# Mutating a minibinder against a CGNR zinc finger protein

A methionine sits in a loop of the target, a zinc finger CGNR domain-containing protein, with glutamates close by on either side. The starting design, a 71-residue minibinder, gathers hydrophobic side chains around it and reaches across to neighboring target helices. All structures and binding effects described here are computed predictions rather than laboratory measurements.

Target sequence: MLFTYDTELTLRAAGVLINSDRVDGDQLSDLAALDEYLDHFGWTGRRDHDAAELESVRRLRTRLARIWEAADDETRAVGHVNALLADTKASPWLTRHPEMPEWHLHLASIHDPLWQRMGAEMAMALADLIRAGELRRLKICAAPDCHAVLVDLSRNRSGKFCDTGNCGNRQHVAAYRERRSNK

Starting binder: SSFSEAVYKRVLKALKEAFAGTMRAGIAAKVLKRIYEKYKGSDNLEEVKRELRKAFREKFSGYGNFDINLN

Structure prediction before any mutation:
Amino acid sequence: MLFTYDTELTLRAAGVLINSDRVDGDQLSDLAALDEYLDHFGWTGRRDHDAAELESVRRLRTRLARIWEAADDETRAVGHVNALLADTKASPWLTRHPEMPEWHLHLASIHDPLWQRMGAEMAMALADLIRAGELRRLKICAAPDCHAVLVDLSRNRSGKFCDTGNCGNRQHVAAYRERRSNK
Amino acid sequence: SSFSEAVYKRVLKALKEAFAGTMRAGIAAKVLKRIYEKYKGSDNLEEVKRELRKAFREKFSGYGNFDINLN
């Protein structure tokens, strides 16, 4: 595993969030769709269940997409990550619990708005990726006319296709047919 | 002083509270359930603590030792 499981899951969650804004329609269309996304990735804590919350998560989605767009320009990517950390008021603090007496870090309060908690965790995972020198793992799907993002967590950085539309399989099938038709 | 269902439920509640508001609560719950299924009823709590620490280090970045209080 390239990063710890929680970091990799957070990066995948960010990619799925970005990819919910599809050319053929916004999959983050209502509060039920938002709840489905949150439940799938196990987000807990405060949920306001109102239009303002949905809109704030949609705005977060746009900000995350800009980080992927800047993947070939480390200075720009860092700038976007730092702005997100600042705007989410990500404030790492040491905490502990009787059942977990060792000190550990917390980035946001359970009482913070959803977008703020999501943005802080996602920005930190992206910061860890940048600090590891792995920014090039933030990719745009190689399939024609697909603008979906991916985080390439393969060992040799060989991932090319998002998993949102089975793009990898469709491209392999198309490439196979192309080779056969040119015989 | 065994890894009973009562201990499991107490620790589960504490982990959900400690990681509330993030995706880590779900991860922690799955780890604890897996370890409970394997070691339930054990009176070797030091072994269970060791296995929990090992599993959490695999799952969570940057949080140091995950010594879980099973007492």

## Gly26Ala + Ser61Lys

Binder Gly26, in helix 2, has no steady target contact, while loop residue Ser61 rests on target Thr4 and makes backbone hydrogen bonds to Thr4 and Asp6. Would dropping Gly26Ala + Ser61Lys mean missing a better binder?

Result: Yes, it is predicted to bind better and becomes the running best. Ala26 meets target Gly42, and Lys61 keeps the backbone bonds while adding a salt bridge to target Asp128. Either mutation could be responsible.

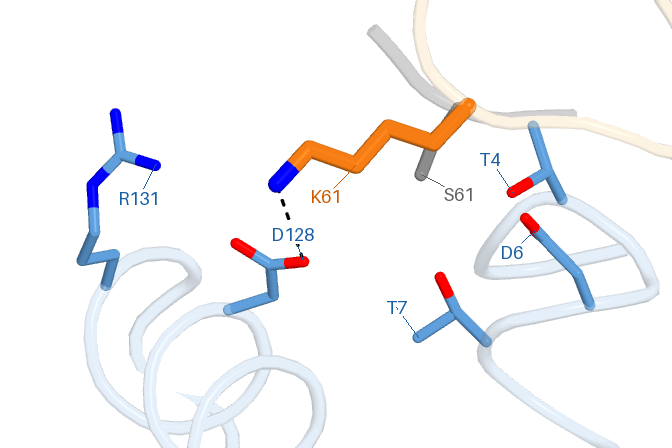
Ser61Lys, with the old side chain gray, the new one orange, and target residues including Thr4, Asp6 and Asp128 blue. In every panel, a dashed line is a polar contact in that particular model; the description keeps to bonds found in a majority of the models.

## Thr22Leu

Binder Thr22, in the loop before helix 2, hydrogen-bonds through its backbone to target Thr44. Would Thr22Leu bind less well than the running best?

Result: Yes, predicted binding is weaker. No reliable pose emerges, but leucine may disfavor the loop shape those bonds require.

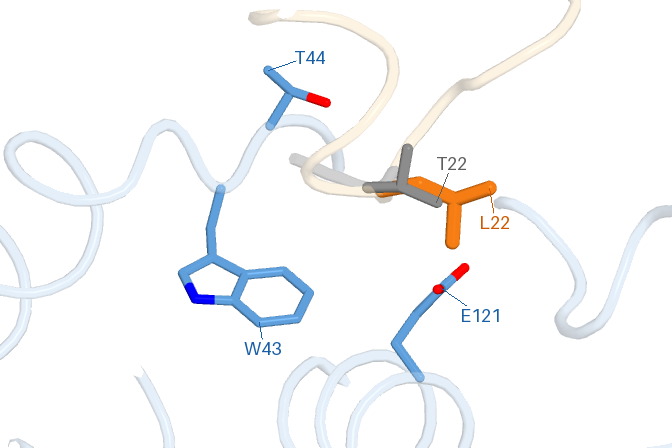
Thr22Leu beside target Trp43, Thr44 and Glu121.

## Phe19Gln

Binder Phe19, in helix 1, lies against target Met100. Does Phe19Gln hold the target more tightly?

Result: Seemingly not; its modelled grip loosens. Its placement is uncertain, though polar glutamine is probably a poorer partner for methionine than an aromatic ring.

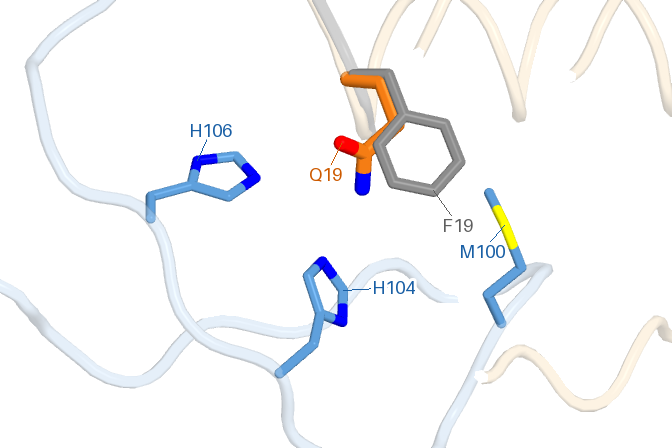
Phe19Gln with target Met100, His104 and His106.

## Glu17Pro

Binder Glu17, in helix 1, makes no consistent contact with the target. Where does Glu17Pro land relative to the running best?

Result: Below it in predicted binding, without a dependable pose. Proline lacks the backbone hydrogen that a helix uses for bonding, so it may distort helix 1.

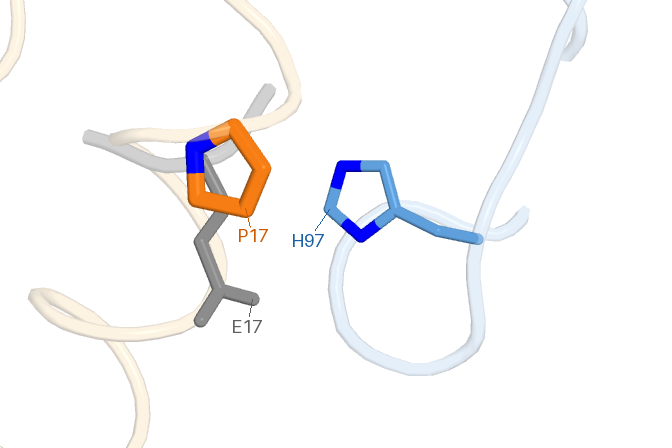
Glu17Pro near target His97.

## Met23Gln

Binder Met23, in helix 2, nestles among target Leu9, Thr10, Phe41 and Trp43. Would discarding Met23Gln mean overlooking a better binder?

Result: No, drop it; predicted binding declines. Gln23 still touches target Leu9 and Trp43 and hydrogen-bonds to Thr10 and the Phe41 backbone, but binder Thr22 loses a bond to target Thr44. The new bonds probably fail to repay the cost of burying an amide in a largely hydrophobic pocket.

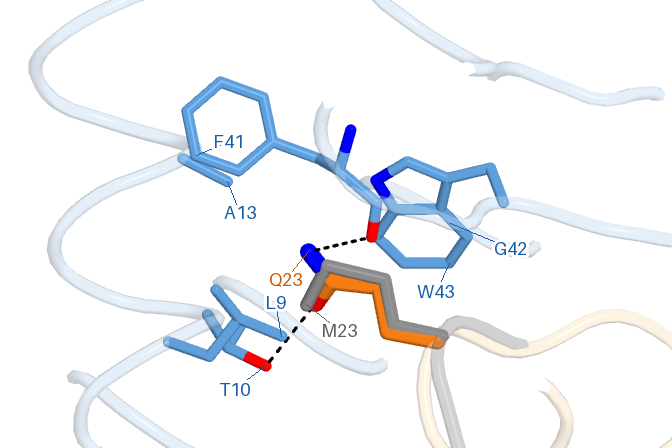
Met23Gln among target Leu9, Thr10, Phe41 and Trp43.

## Thr22Ser + Met23Ile

Binder Thr22 bonds to target Thr44, and binder Met23 fills the adjacent pocket. Would Thr22Ser + Met23Ile bind less well than the running best?

Result: Yes, far less well in the prediction, and the binder cannot be placed confidently. Branched isoleucine may fit the pocket worse than flexible methionine, but its effect cannot be separated from the serine's.

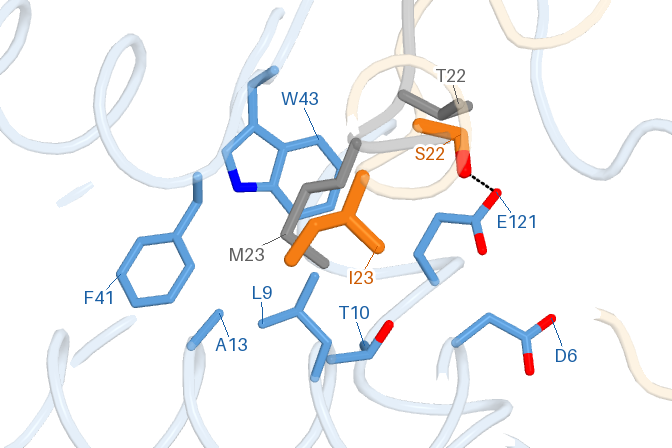
Thr22Ser + Met23Ile with target Leu9, Thr10, Phe41, Trp43 and Glu121.

## Arg24Thr

Binder Arg24, in helix 2, forms salt bridges with target Asp6 and Glu121. Does Arg24Thr hold on more tightly?

Result: Seemingly not; its predicted grip loosens sharply. There is no trustworthy pose, but short, neutral threonine presumably leaves both acidic residues without that positive partner.

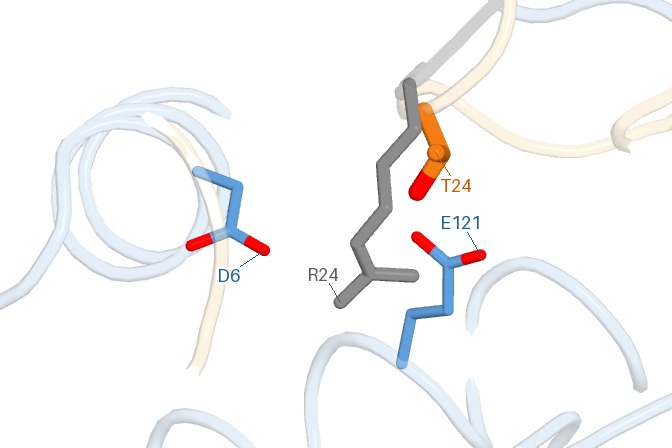
Arg24Thr beside target Asp6 and Glu121.

## Arg24Asn + Asp67His

Binder Arg24 pairs with target Asp6 and Glu121, while binder loop residue Asp67 sits near the like charge of target Glu102. Where does Arg24Asn + Asp67His land?

Result: Below the running best in computed binding, with its pose unresolved. Losing the salt bridges may outweigh any relief from repulsion, although neither mutation is tested alone.

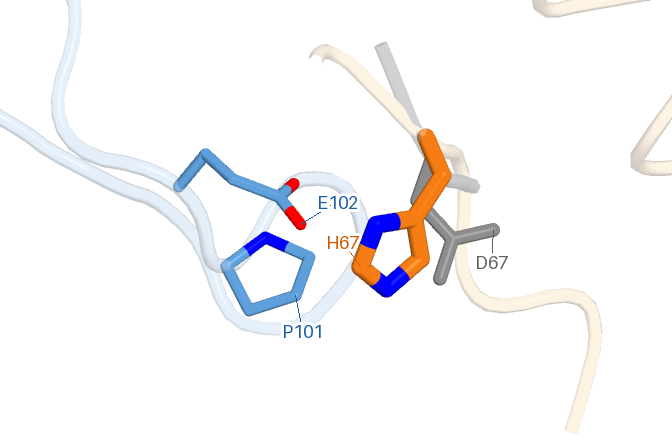
Asp67His near target Pro101 and Glu102.

## Glu17Tyr

In the running best, Glu17 of helix 1 still has no steady target partner. Would leaving out Glu17Tyr mean missing a better binder?

Result: No, it is predicted to bind about the same and is not carried forward. Tyr17 leans on target His97, apparently to little benefit. Tolerance of this large ring suggests that proline's problem lies in the backbone.

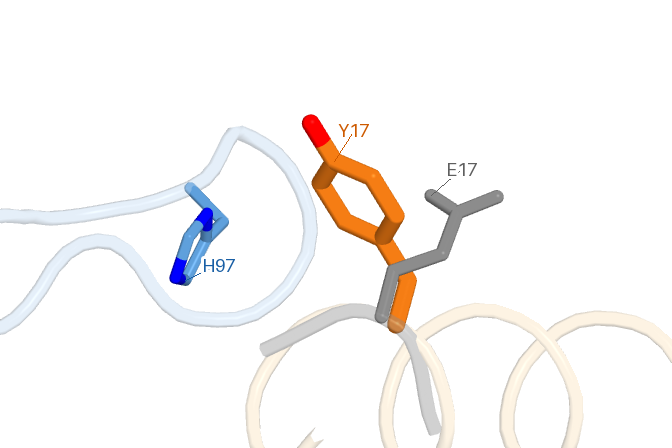
Glu17Tyr beside target His97.

## Gly21Leu

Binder Gly21, in the loop after helix 1, makes backbone hydrogen bonds to target Thr44 and Arg117. Would Gly21Leu bind less well than the running best?

Result: Yes, predicted binding is far weaker, and no convincing pose appears. The turn may need glycine's flexibility or leave no room for a bulky side chain.

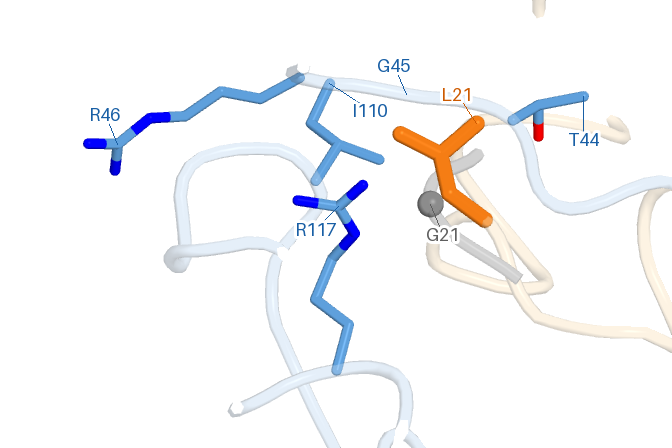
Gly21Leu with target Thr44, Gly45, Ile110 and Arg117.

## Arg24Gly

Binder Arg24 lies against target Asp6 and bridges it to Glu121. Does Arg24Gly grip the target more tightly?

Result: Seemingly not; its computed hold weakens, and its placement is unclear. Every variant lacking this arginine fares worse, which points to the lost salt bridges as a shared cause.

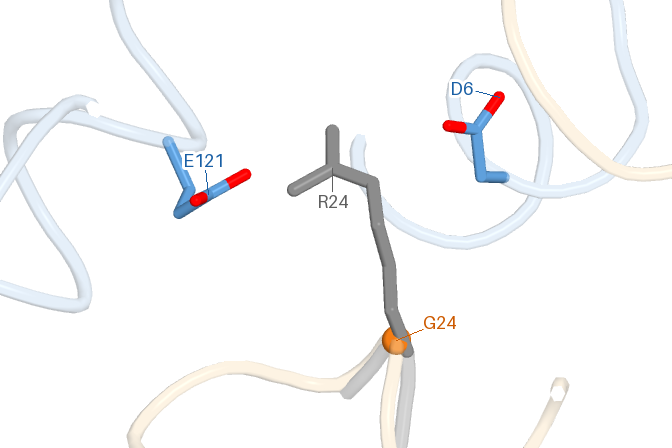
Arg24Gly with target Asp6 and Glu121.

## Ala18Ile

Binder Ala18, in helix 1, touches target Met100 and makes a backbone hydrogen bond to His106. Where does Ala18Ile land relative to the running best?

Result: Far above it in predicted binding, so the mutation is carried forward. Ile18 keeps the bond and presses against target His97. Binder Phe56 and Tyr63 now reach target Met100 as binder Leu15 leaves it. The larger hydrophobic side chain probably helps seat the target loop more snugly.

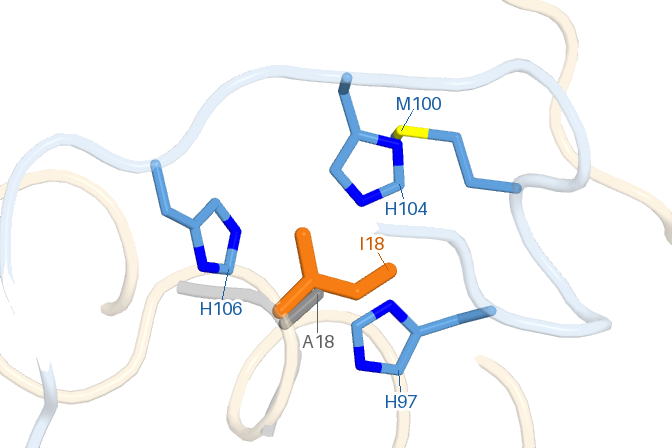
Ala18Ile among target His97, Met100, His104 and His106.

## Ile68Tyr

Binder Ile68, in the terminal loop, only grazes target Glu99 and Met100. Would dropping Ile68Tyr cost us a better binder?

Result: No, drop it; predicted binding falls steeply. Tyr68 settles against target Met100, but binder Arg10 loses its salt bridge to target Glu99, and other contacts shift. The ring may gain its own contact by disturbing the wider fit.

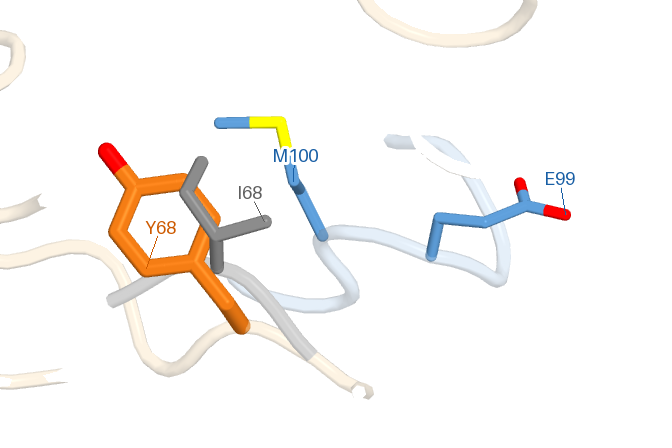
Ile68Tyr beside target Glu99 and Met100.

## Lys59Asn

Binder Lys59, in helix 3, rests on target Tyr5 and shares a backbone hydrogen bond with Asp6. Would Lys59Asn bind less well than the running best?

Result: No, it is expected to bind better and becomes the new running best. Asn59 makes the same contacts, so they do not explain the gain.

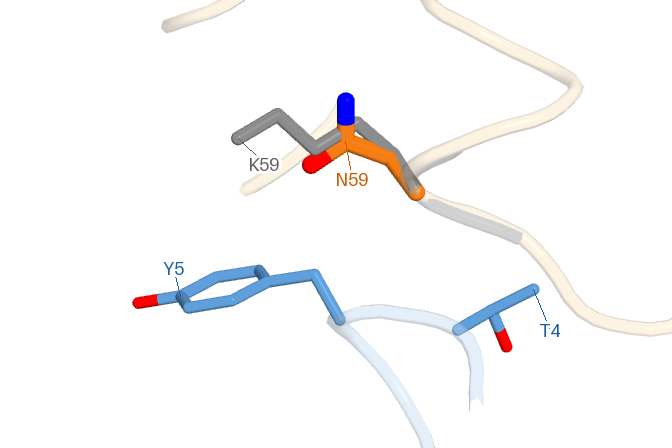
Lys59Asn near target Thr4 and Tyr5.

## Phe66Ala

Binder Phe66, in the terminal loop, contacts target Met100, Glu102, Trp103 and His104. Does Phe66Ala hold the target more tightly?

Result: Seemingly yes; predicted binding improves, and the mutation is kept. Ala66 merely brushes target Met100 and Glu102, but binder Asp67 gains a backbone hydrogen bond to Glu102. Removing the ring may let the binder and target loops settle together.

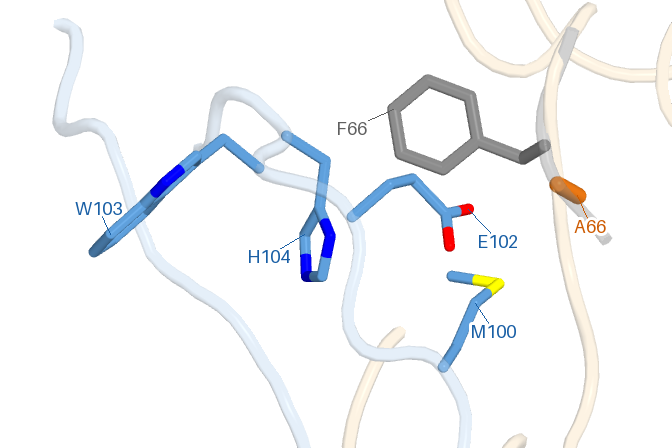
Phe66Ala with target Met100, Glu102, Trp103 and His104.

## Gly21Trp

Binder Gly21 still bonds through its backbone to target Thr44 and Arg117. Where does Gly21Trp land relative to the running best?

Result: Far below it in predicted binding. Trp21 gives up those bonds to contact target His106, Ala108 and Ile110. Binder Ala20 picks up a bond to target Thr44 while binder Thr22 loses one. As with leucine, bulk probably forces the turn out of position.

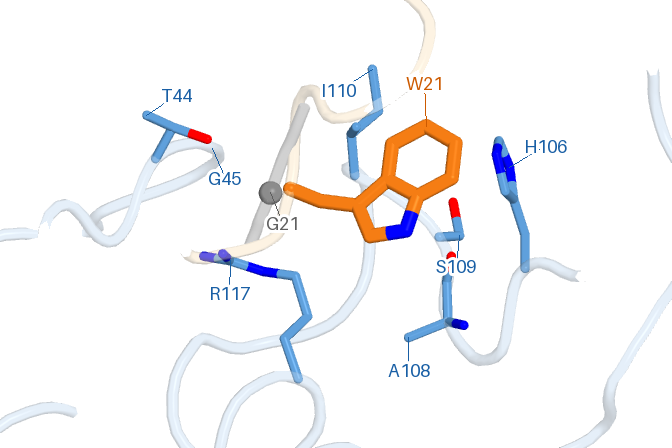
Gly21Trp among target Thr44, His106, Ala108, Ile110 and Arg117.

## What does this target want from a binder?

The best design overall is Ala18Ile + Gly26Ala + Lys59Asn + Ser61Lys + Phe66Ala. It is predicted to bind far better than the start, with a confidently modelled interface.

Final binder: SSFSEAVYKRVLKALKEIFAGTMRAAIAAKVLKRIYEKYKGSDNLEEVKRELRKAFRENFKGYGNADINLN

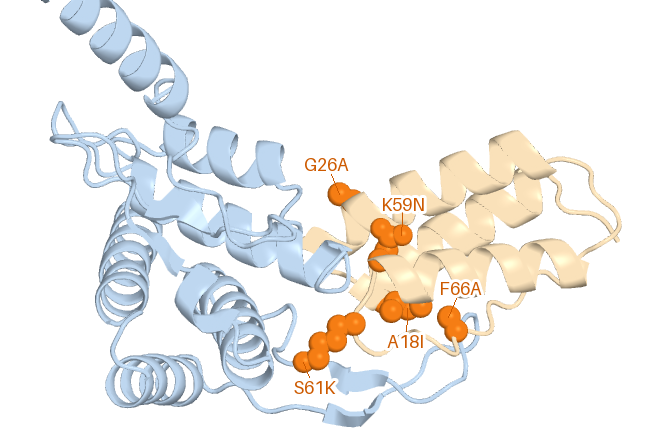
The final complex, with the target pale blue, the binder pale orange and side chains that differ from the start as orange spheres.

The predictions favor preserving the binder's turn into helix 2: Gly21 and Thr22 for backbone bonds to target Thr44, flexible, hydrophobic Met23 for the pocket by target Phe41 and Trp43, and positive Arg24 for target Asp6 and Glu121.

Against the target's Met100 loop, they favor substantial hydrophobic side chains at binder positions 18 and 19, with Ile18 giving the largest gain, but a small one at 66. Binder Asn59 is preferred to lysine for unclear reasons. Ala26 and Lys61, the latter facing target Asp128, are supported only as a pair.

They disfavor proline at binder position 17, bulk at 21, leucine at 22, glutamine at 19 or 23, loss of the charge at 24 and tyrosine at 68. An added contact does not by itself improve predicted binding, so each mutation is best judged by what happens across the whole interface.